Target, the DUF4426 domain-containing protein of Parashewanella curva (possibly a single domain of it): MAQNNNDPLTRRDVGMEFLDVTDKAELALDTRSRNNGMQDDTWIVKNTSNYFIDNHLLAIIKGLPADVELANASGKTQEGEFPYLRVYLEGGVIKPAATMKMQLKFIDKRKQDNSQPFSYEITLKSGHGKP

Starting design, a 94-residue minibinder: SEEEELYKDLFNKYKRLYELYLEKEKEKEKFESKKEFVMALFSNEEFKELSREVLRLKNKLRKKFGGLLKKAYKQIEKYKEVIDPILDFVLENN

Predicted starting complex, target first:
Amino acid sequence: MAQNNNDPLTRRDVGMEFLDVTDKAELALDTRSRNNGMQDDTWIVKNTSNYFIDNHLLAIIKGLPADVELANASGKTQEGEFPYLRVYLEGGVIKPAATMKMQLKFIDKRKQDNSQPFSYEITLKSGHGKP
Amino acid sequence: SEEEELYKDLFNKYKRLYELYLEKEKEKEKFESKKEFVMALFSNEEFKELSREVLRLKNKLRKKFGGLLKKAYKQIEKYKEVIDPILDFVLENN
């Protein structure tokens, strides 16, 4: 096969692996607001390790009901098609003991009872490219 | 130490990527979109190869030294803020 000299990098070409950093952080829900089927959750993320969390943060959202969408998702994972959000960090890292905020915006299209809470799980990863 | 040498190598590569970025940014108005600008950056073979080297070096540091980088990147933070989104954009679209 001929290669195109203008082809950009791929993750496979460089062997970039995602590192699960969920156990290196504490997640605390700071605020939640709902309005007309829209829900904004602001989470505080604290790096509880002695290491820097590098390569910006990926939040992968699992367990959403079928009629609930992550409106501000950066995309969906290659396997499992879970919505994810890439959170760009000031300075490109979270330093030990530092905190940052991330906002998850949901559209709740469940027709029977939009006031009923839904739950989800957050997996945190670091790495470049599409998870 | 080996870790310190790898971080020095990483710093130099980020700095060079940033310099190449600044050169192309002088021509920014020639491009109709961010996507077109980024693709033009990667048409430069030095930029492309340095990007590969940065990503491979980051992976090596993560695997060899516990998966998280221990050092503060104070001198390189501004380079990362510009370069990392470009790397992510390319890797996410390929």

The site on the target consisted largely of loops, including P8–L9, V14–L19 and N50–H56, together with strand residues R86 and S126 and the nearby H128. In the starting design, binder helix 3 lay along target D13–E17, the following loop met target Y51 and F52, and helix 4 ran past target D54, G91, R86 and H128 to reach P8 and L9. Below, target residues are labelled as such, and all others belong to the binder. All structures and effects on binding were computed, and none was measured.

## Mutant 1

K80S was predicted to weaken binding relative to the starting design. K80, in helix 4, had formed a salt bridge with target D54, whereas the short, neutral serine only grazed target G92. K58 picked up a salt bridge to the same aspartate, but this apparently did not make up for the loss.

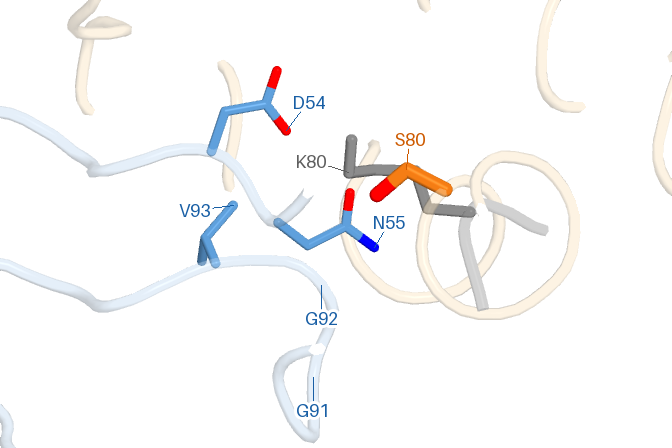
K80S near target D54 and G92, with the old side chain in gray, the new one in orange and target residues in blue. Throughout, dashed lines are the polar contacts of just the one model drawn; a bond that most other predictions lack is treated as absent in the text.

## Mutant 2

With L55I+A72R+N94Q, the modelled interface deteriorated. L55, in helix 3, had packed against target V14 and H128, and isoleucine kept only V14. Arginine at 72 gave up alanine's packing on target F52, while the terminal Q94 traded contact with target P8 for a hydrogen bond to the target L9 backbone. Reduced nonpolar packing was a plausible cause.

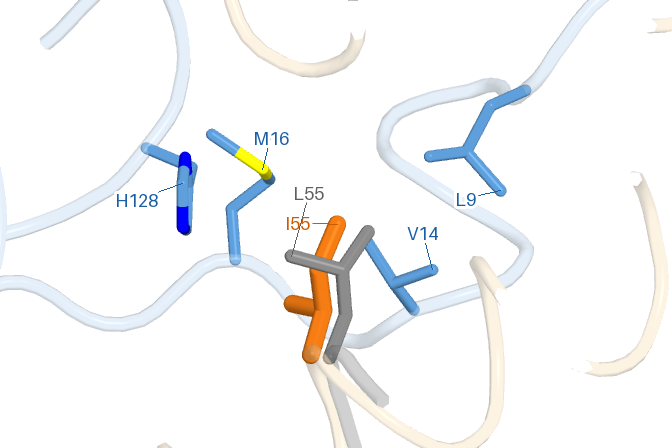
L55I beside target V14, M16 and H128.

## Mutant 3

L55V+K70R+E81F+L87M was expected to be a weaker binder than the starting design. V55 touched target V14, M16 and H128, and M87 packed on that histidine. R70 moved from target Y51 to F52, and F81 exchanged glutamate's hydrogen bond and packing at target G91 for packing on target E90. With gains and losses mixed, the contacts offered no clear explanation.

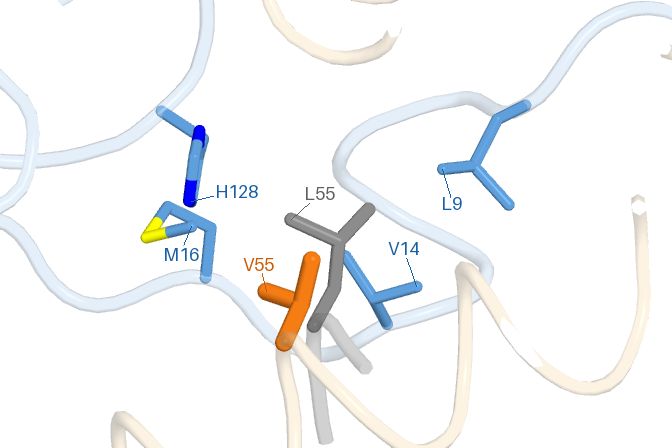
L55V among target L9, V14, M16 and H128.

## Mutant 4

N12D+N59W+L69S+K80L was predicted to weaken binding. The mutant could not be placed reliably on the target, leaving its contacts unknown. N59 had hydrogen-bonded to the target G15 backbone, L69 had packed on target D54, and K80 had paired with that aspartate's charge. Tryptophan may have crowded the target loop, and leucine cannot form a salt bridge. Position 12 had made no lasting contact.

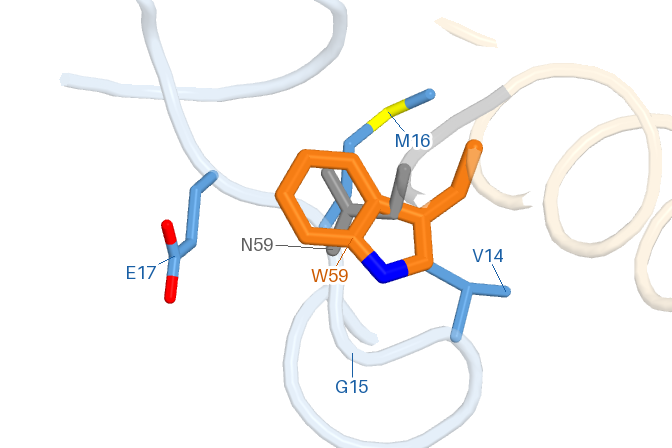
N59W alongside target V14, G15, M16 and E17.

## Mutant 5

The modelled interface deteriorated with R52L+R62K+E81K+D84A, and the binding mode became uncertain. R52 had formed a salt bridge with target D13, and R62 had hydrogen-bonded to the backbone of target E17 and S126. E81 had contacted target G91, and D84 target H56 and H128. Lysine keeps arginine's charge but has fewer hydrogen-bond donors, one of several possible costs.

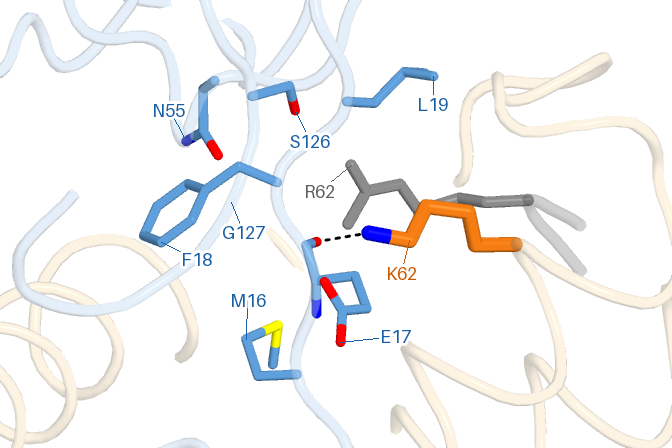
R62K near target E17, L19 and S126.

## Mutant 6

L55D+K58Y+R62K+A72E was expected to be a much weaker binder, and no dependable complex emerged. Carboxylates replaced nonpolar side chains that had rested on target V14 and H128 (L55) and target F52 (A72), where shedding water would probably be costly. The hydrogen bonds from K58 to target N55 and H128, and from R62 to the target backbone, were also put at risk.

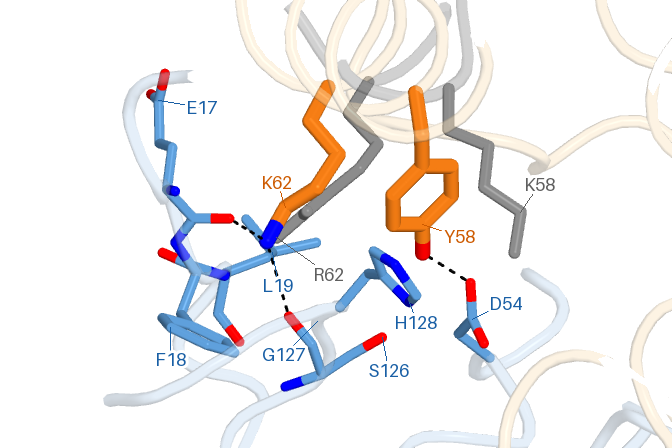
R62K and K58Y near target E17, D54, S126 and H128.

## Mutant 7

E92Q alone was predicted to weaken binding, and it left the binder's placement in doubt. Near the end of helix 4, E92 had formed a salt bridge with target R86 and packed on target G129 and K130. Glutamine is similar in size but neutral, so it presumably surrendered the charge pairing and offered nothing in return.

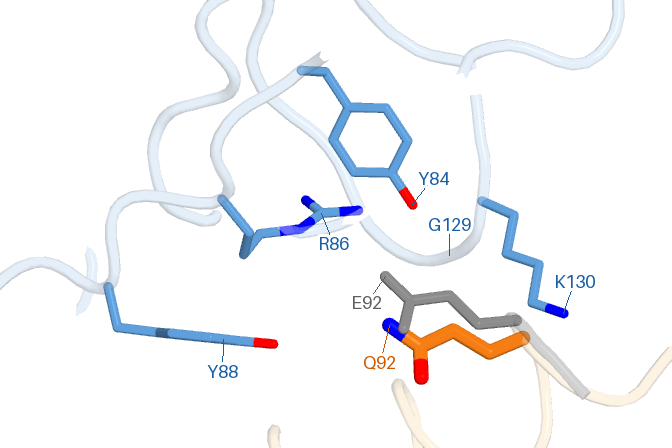
E92Q facing target R86, G129 and K130.

## Mutant 8

With L55M+P85E+E92W, the modelled interface improved, and this mutant became the best design so far. The flexible M55 retained target V14 and H128 and also reached target M16. W92 lost the salt bridge but packed on target Y84, R86, G129 and K130. An aromatic ring can lie favorably against arginine, which may have supplied the compensation that glutamine lacked.

E85 lost proline's contact with target Y88, although removing a proline may have steadied helix 4. Elsewhere, R62 gained a salt bridge with target D54, and Y73 packed on target F52. The share of each mutation remained unresolved.

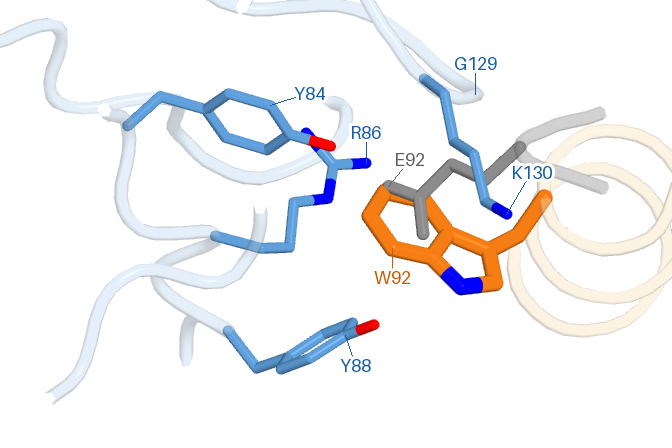
E92W beside target Y84, R86, G129 and K130.

## Mutant 9

Y7W left predicted binding essentially unchanged and was not kept. Neither aromatic residue at this helix 1 position made a persistent contact with the target. R62 lost its packing on target M16, with no evident cost.

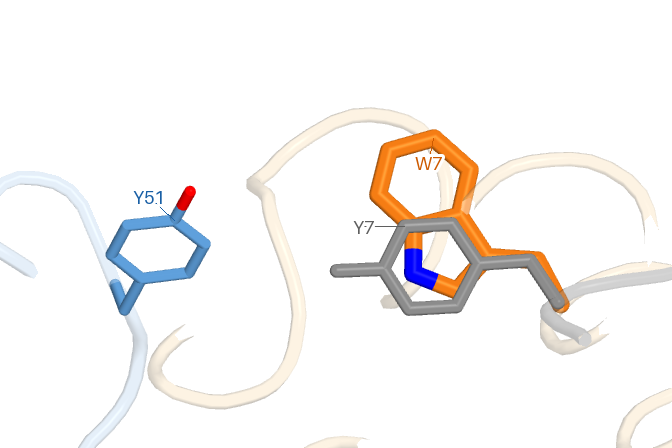
Y7W with target Y51.

## Mutant 10

M39I+M55Y+N59Y+L68F was predicted to weaken binding greatly, and no trustworthy binding mode was found. M39 had packed on target P8, and the backbone of L68 had hydrogen-bonded to that of target F52. M55 had fitted among target V14, M16 and H128, with N59 just brushing the same loop. Tyrosines on successive helical turns may have been too bulky for this space.

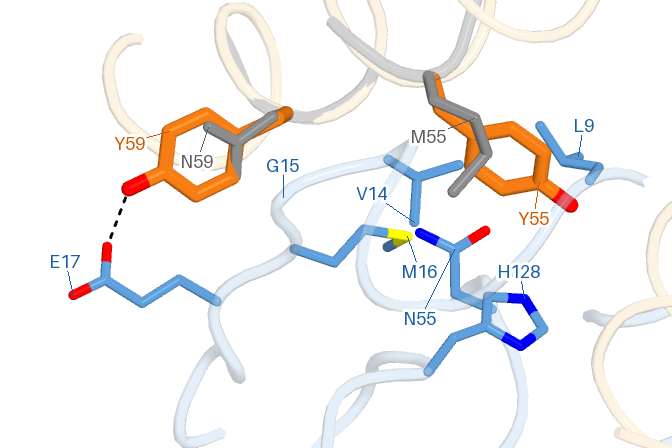
M55Y and N59Y near target V14, G15, M16 and H128.

## Mutant 11

For F42I+K58E+K80R, the modelled interface deteriorated sharply, and its geometry was uncertain. F42, in helix 2, had covered target P8 and L9. K58 had hydrogen-bonded to target N55 and H128, and reversing its charge near target D54 probably introduced repulsion. Arginine at 80 could in principle have preserved lysine's salt bridge to that aspartate, but its own effect was not separated.

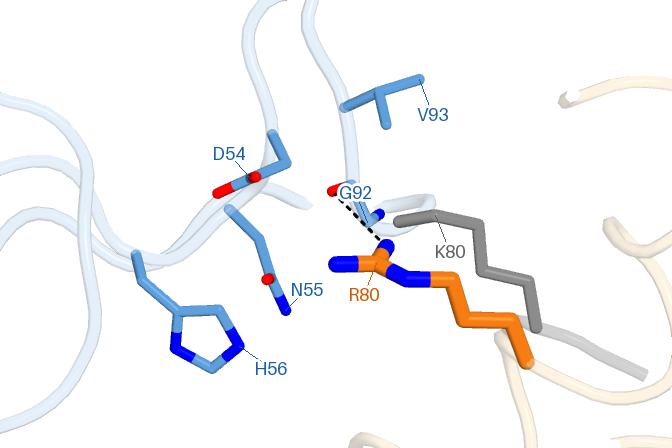
K80R near target D54, N55 and H56.

## Mutant 12

R52Q+N59Q+V90P was expected to be a far weaker binder than the best design so far. Q59 gained packing on target M16, but Q52 lost arginine's contact with target V14, and P90 lost valine's packing on target P8 and L9. Proline lacks a backbone NH and may have distorted the end of helix 4. The binder shifted, and neighboring L91 also left target L9.

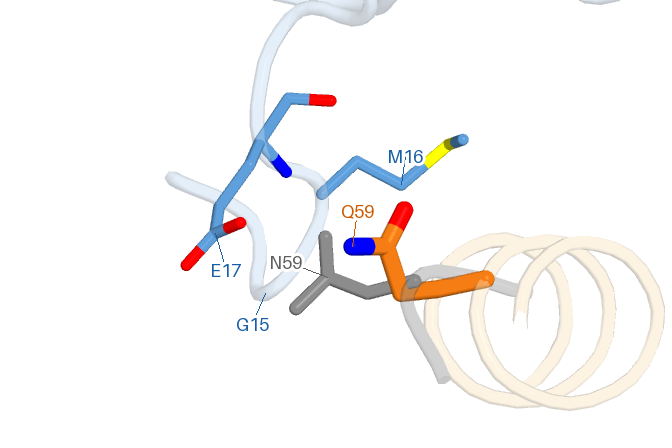
N59Q beside target G15, M16 and E17.

## Mutant 13

E3H+R62S+K80L+L87A was predicted to weaken binding substantially, with no reliable placement on the target. R62 had packed on target M16 and L19, hydrogen-bonded to target S126 and, like K80, formed a salt bridge with target D54. Serine is too short to span these partners, and neither replacement is charged. These losses seemed likelier causes than the changes at E3 and L87, which had made little or no contact.

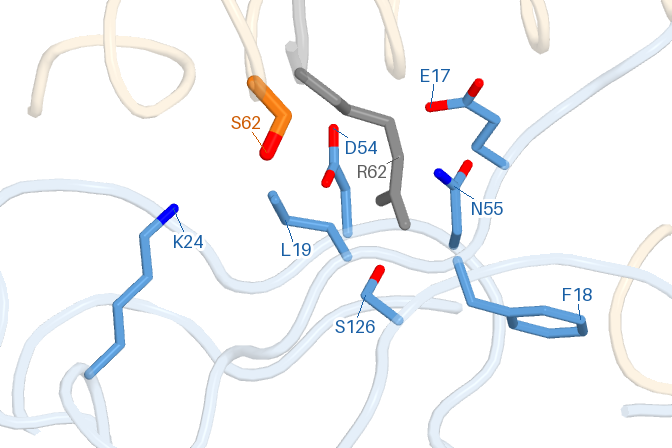
R62S near target L19, D54 and S126.

## Mutant 14

The modelled interface deteriorated markedly with K63Y+L87K+V90T+L91K, and the new contacts could not be assigned with confidence. K63 and L87 had only skimmed the target. V90, however, had packed on target P8 and L9, and L91 on target L9, T10, R11 and H128. Making this end of helix 4 polar and positive probably spoiled a nonpolar patch, with lysine possibly repelled by target R11.

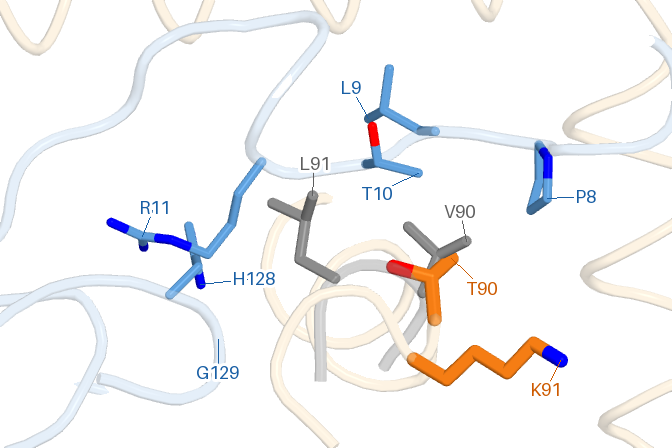
L91K and V90T, laid onto the earlier design's pose, near target P8, L9, R11 and H128.

## Mutant 15

E81L was predicted to strengthen binding and was carried forward. By this stage the helix 4 glutamate scarcely reached target G91, whereas leucine packed against it. Glycine leaves the backbone exposed, and an uncharged side chain could plausibly cover it at less cost in lost hydration. G66 also gained a backbone hydrogen bond to target K24, and L69 packed on target N50, although R62 lost its contacts with target M16 and D54.

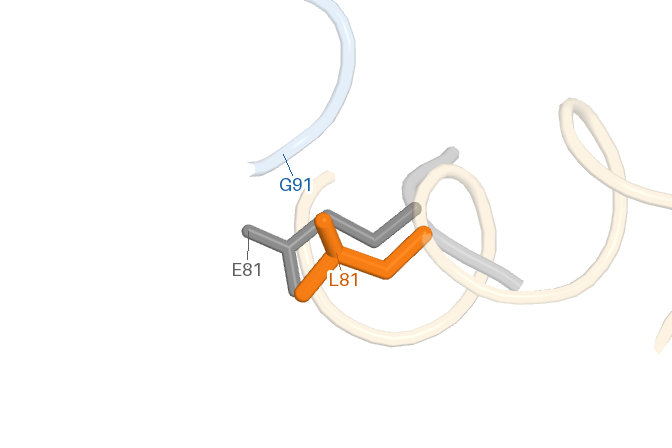
E81L beside target G91.

## Mutant 16

K8E+E32K+N59Q+V90A was expected to be a stronger binder and became the best design so far. Positions 8 and 32 had no stable target contact before or after. The longer Q59 stayed on target M16 and moved its hydrogen bond from the backbone of target G15 to that of E17. A90 released target P8 and only brushed target L9.

The binder shifted, with K58 forming a salt bridge to target D54 and R62 regaining target M16 and the E17 backbone. Closer engagement of this loop may have explained the gain. N59Q had also appeared in mutant 12, so its accompanying mutations, perhaps the helix-friendly alanine instead of proline at 90, or the changed background evidently mattered.

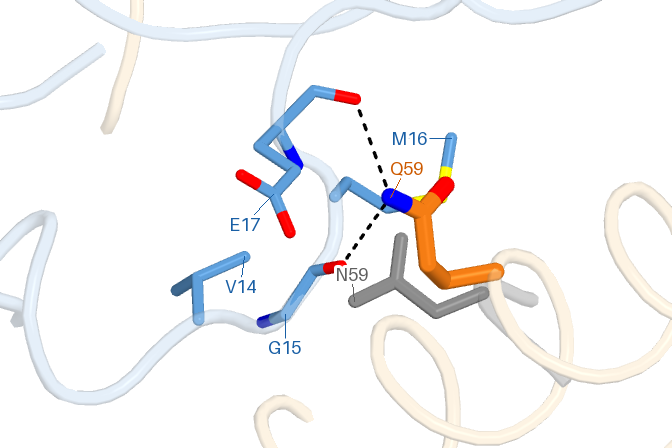
N59Q along target V14, G15, M16 and E17.

## Mutant 17

L6A+L17A+S43A was predicted to weaken binding greatly. None of these positions in helices 1 and 2 held a target contact before or after, yet the binder moved. The K58 salt bridge to target D54 was lost, as was the packing of R62 on target M16 and L68 on target F52, although other contacts formed. Trimming the leucines may have loosened the binder's own fold, but the contacts did not establish this.

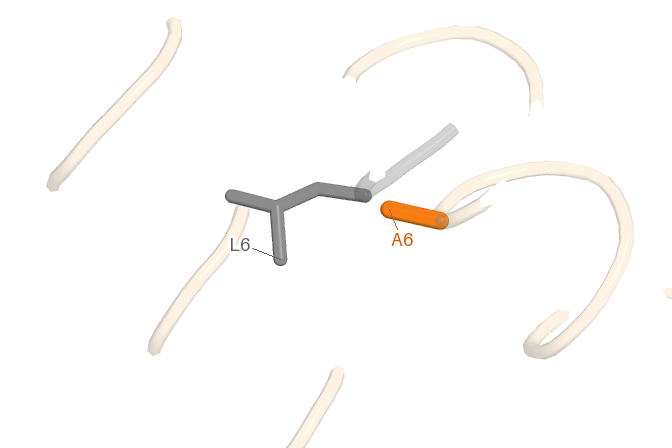
L6A, with no target residue close enough to be drawn.

## Mutant 18

With M55W+R62M+G67L+A90T, the modelled interface deteriorated severely, and no convincing complex was obtained. Tryptophan may have overfilled the space among target V14, M16 and H128. Methionine could not reproduce the hydrogen bonds from R62 to target E17 and S126. G67 and A90 had lightly touched target Y51 and L9, respectively, and replacing the glycine may have strained the binder's loop.

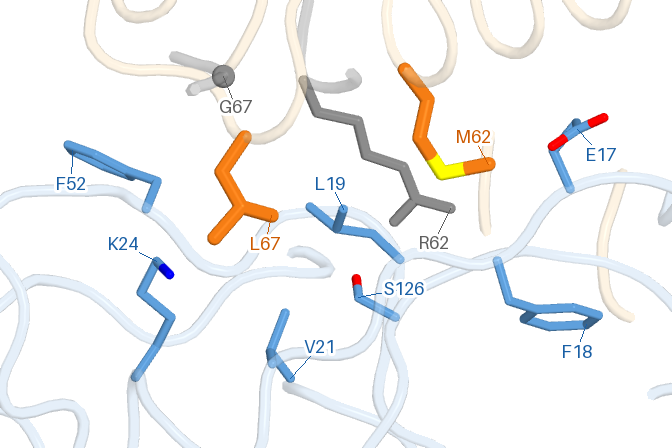
R62M and G67L near target E17, L19, F52 and S126.

## Mutant 19

R52L+Q59M+F65Y+L68S was expected to be a much weaker binder. L52 gained packing on target L9 and D13, but M59 kept only packing where glutamine had hydrogen-bonded to target E17. Y65 lost the backbone hydrogen bond to target Y51, and S68 exchanged backbone pairing and packing with target F52 for a hydrogen bond to target D54. The binder shifted, suggesting that the contacts around this loop had helped hold it in register.

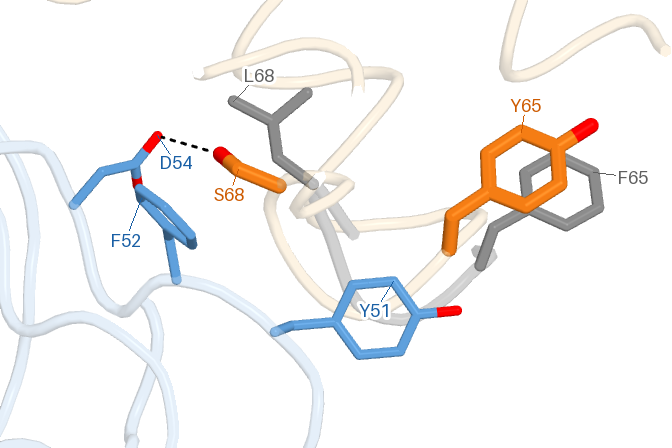
L68S and F65Y near target Y51, F52 and D54.

## Final design

Mutant 16 was the best design overall, carrying K8E+E32K+L55M+N59Q+E81L+P85E+V90A+E92W. It was predicted to bind far more strongly than the starting design, with a confidently modelled interface.

Final sequence: SEEEELYEDLFNKYKRLYELYLEKEKEKEKFKSKKEFVMALFSNEEFKELSREVMRLKQKLRKKFGGLLKKAYKQIEKYKLVIDEILDFALWNN

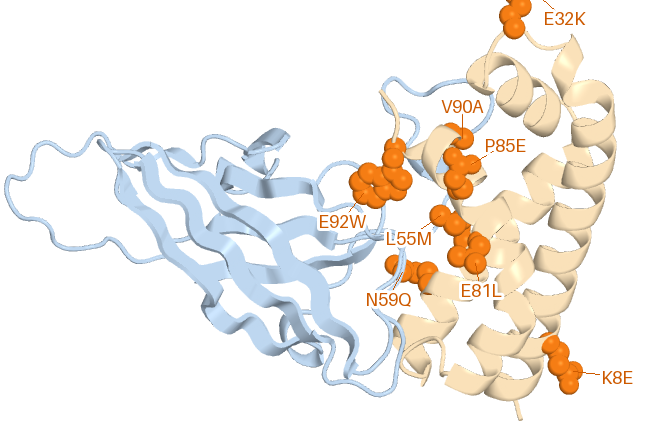
The final complex, with the target in pale blue, the binder in pale orange and side chains that differ from the start as orange spheres.

## What the predictions favored

In helix 3, the predictions favored methionine at 55 against target V14, M16 and H128, glutamine at 59 and arginine at 62 to hydrogen-bond with the target backbone at E17 (and, for the arginine, S126), and lysine at 58 beside target D54 and N55. Residues 65–69 and Y73 held target N50–F52 through backbone hydrogen bonds and nonpolar packing. In helix 4, the favored residues were lysine at 80 for target D54, leucine at 81 over target G91 and tryptophan at 92 on target R86, while L91 and the helix 2 residue F42 covered target L9.

The predictions disfavored aromatic or acidic residues at 55, replacing R62, losing positive charge near target D54, proline at 90, polar substitutions at 68 and 91, and trimming the helix 1 leucines. Only K80S, E92Q, E81L and the neutral Y7W were examined singly, so the other preferences were inferred from combined mutations and modelled contacts.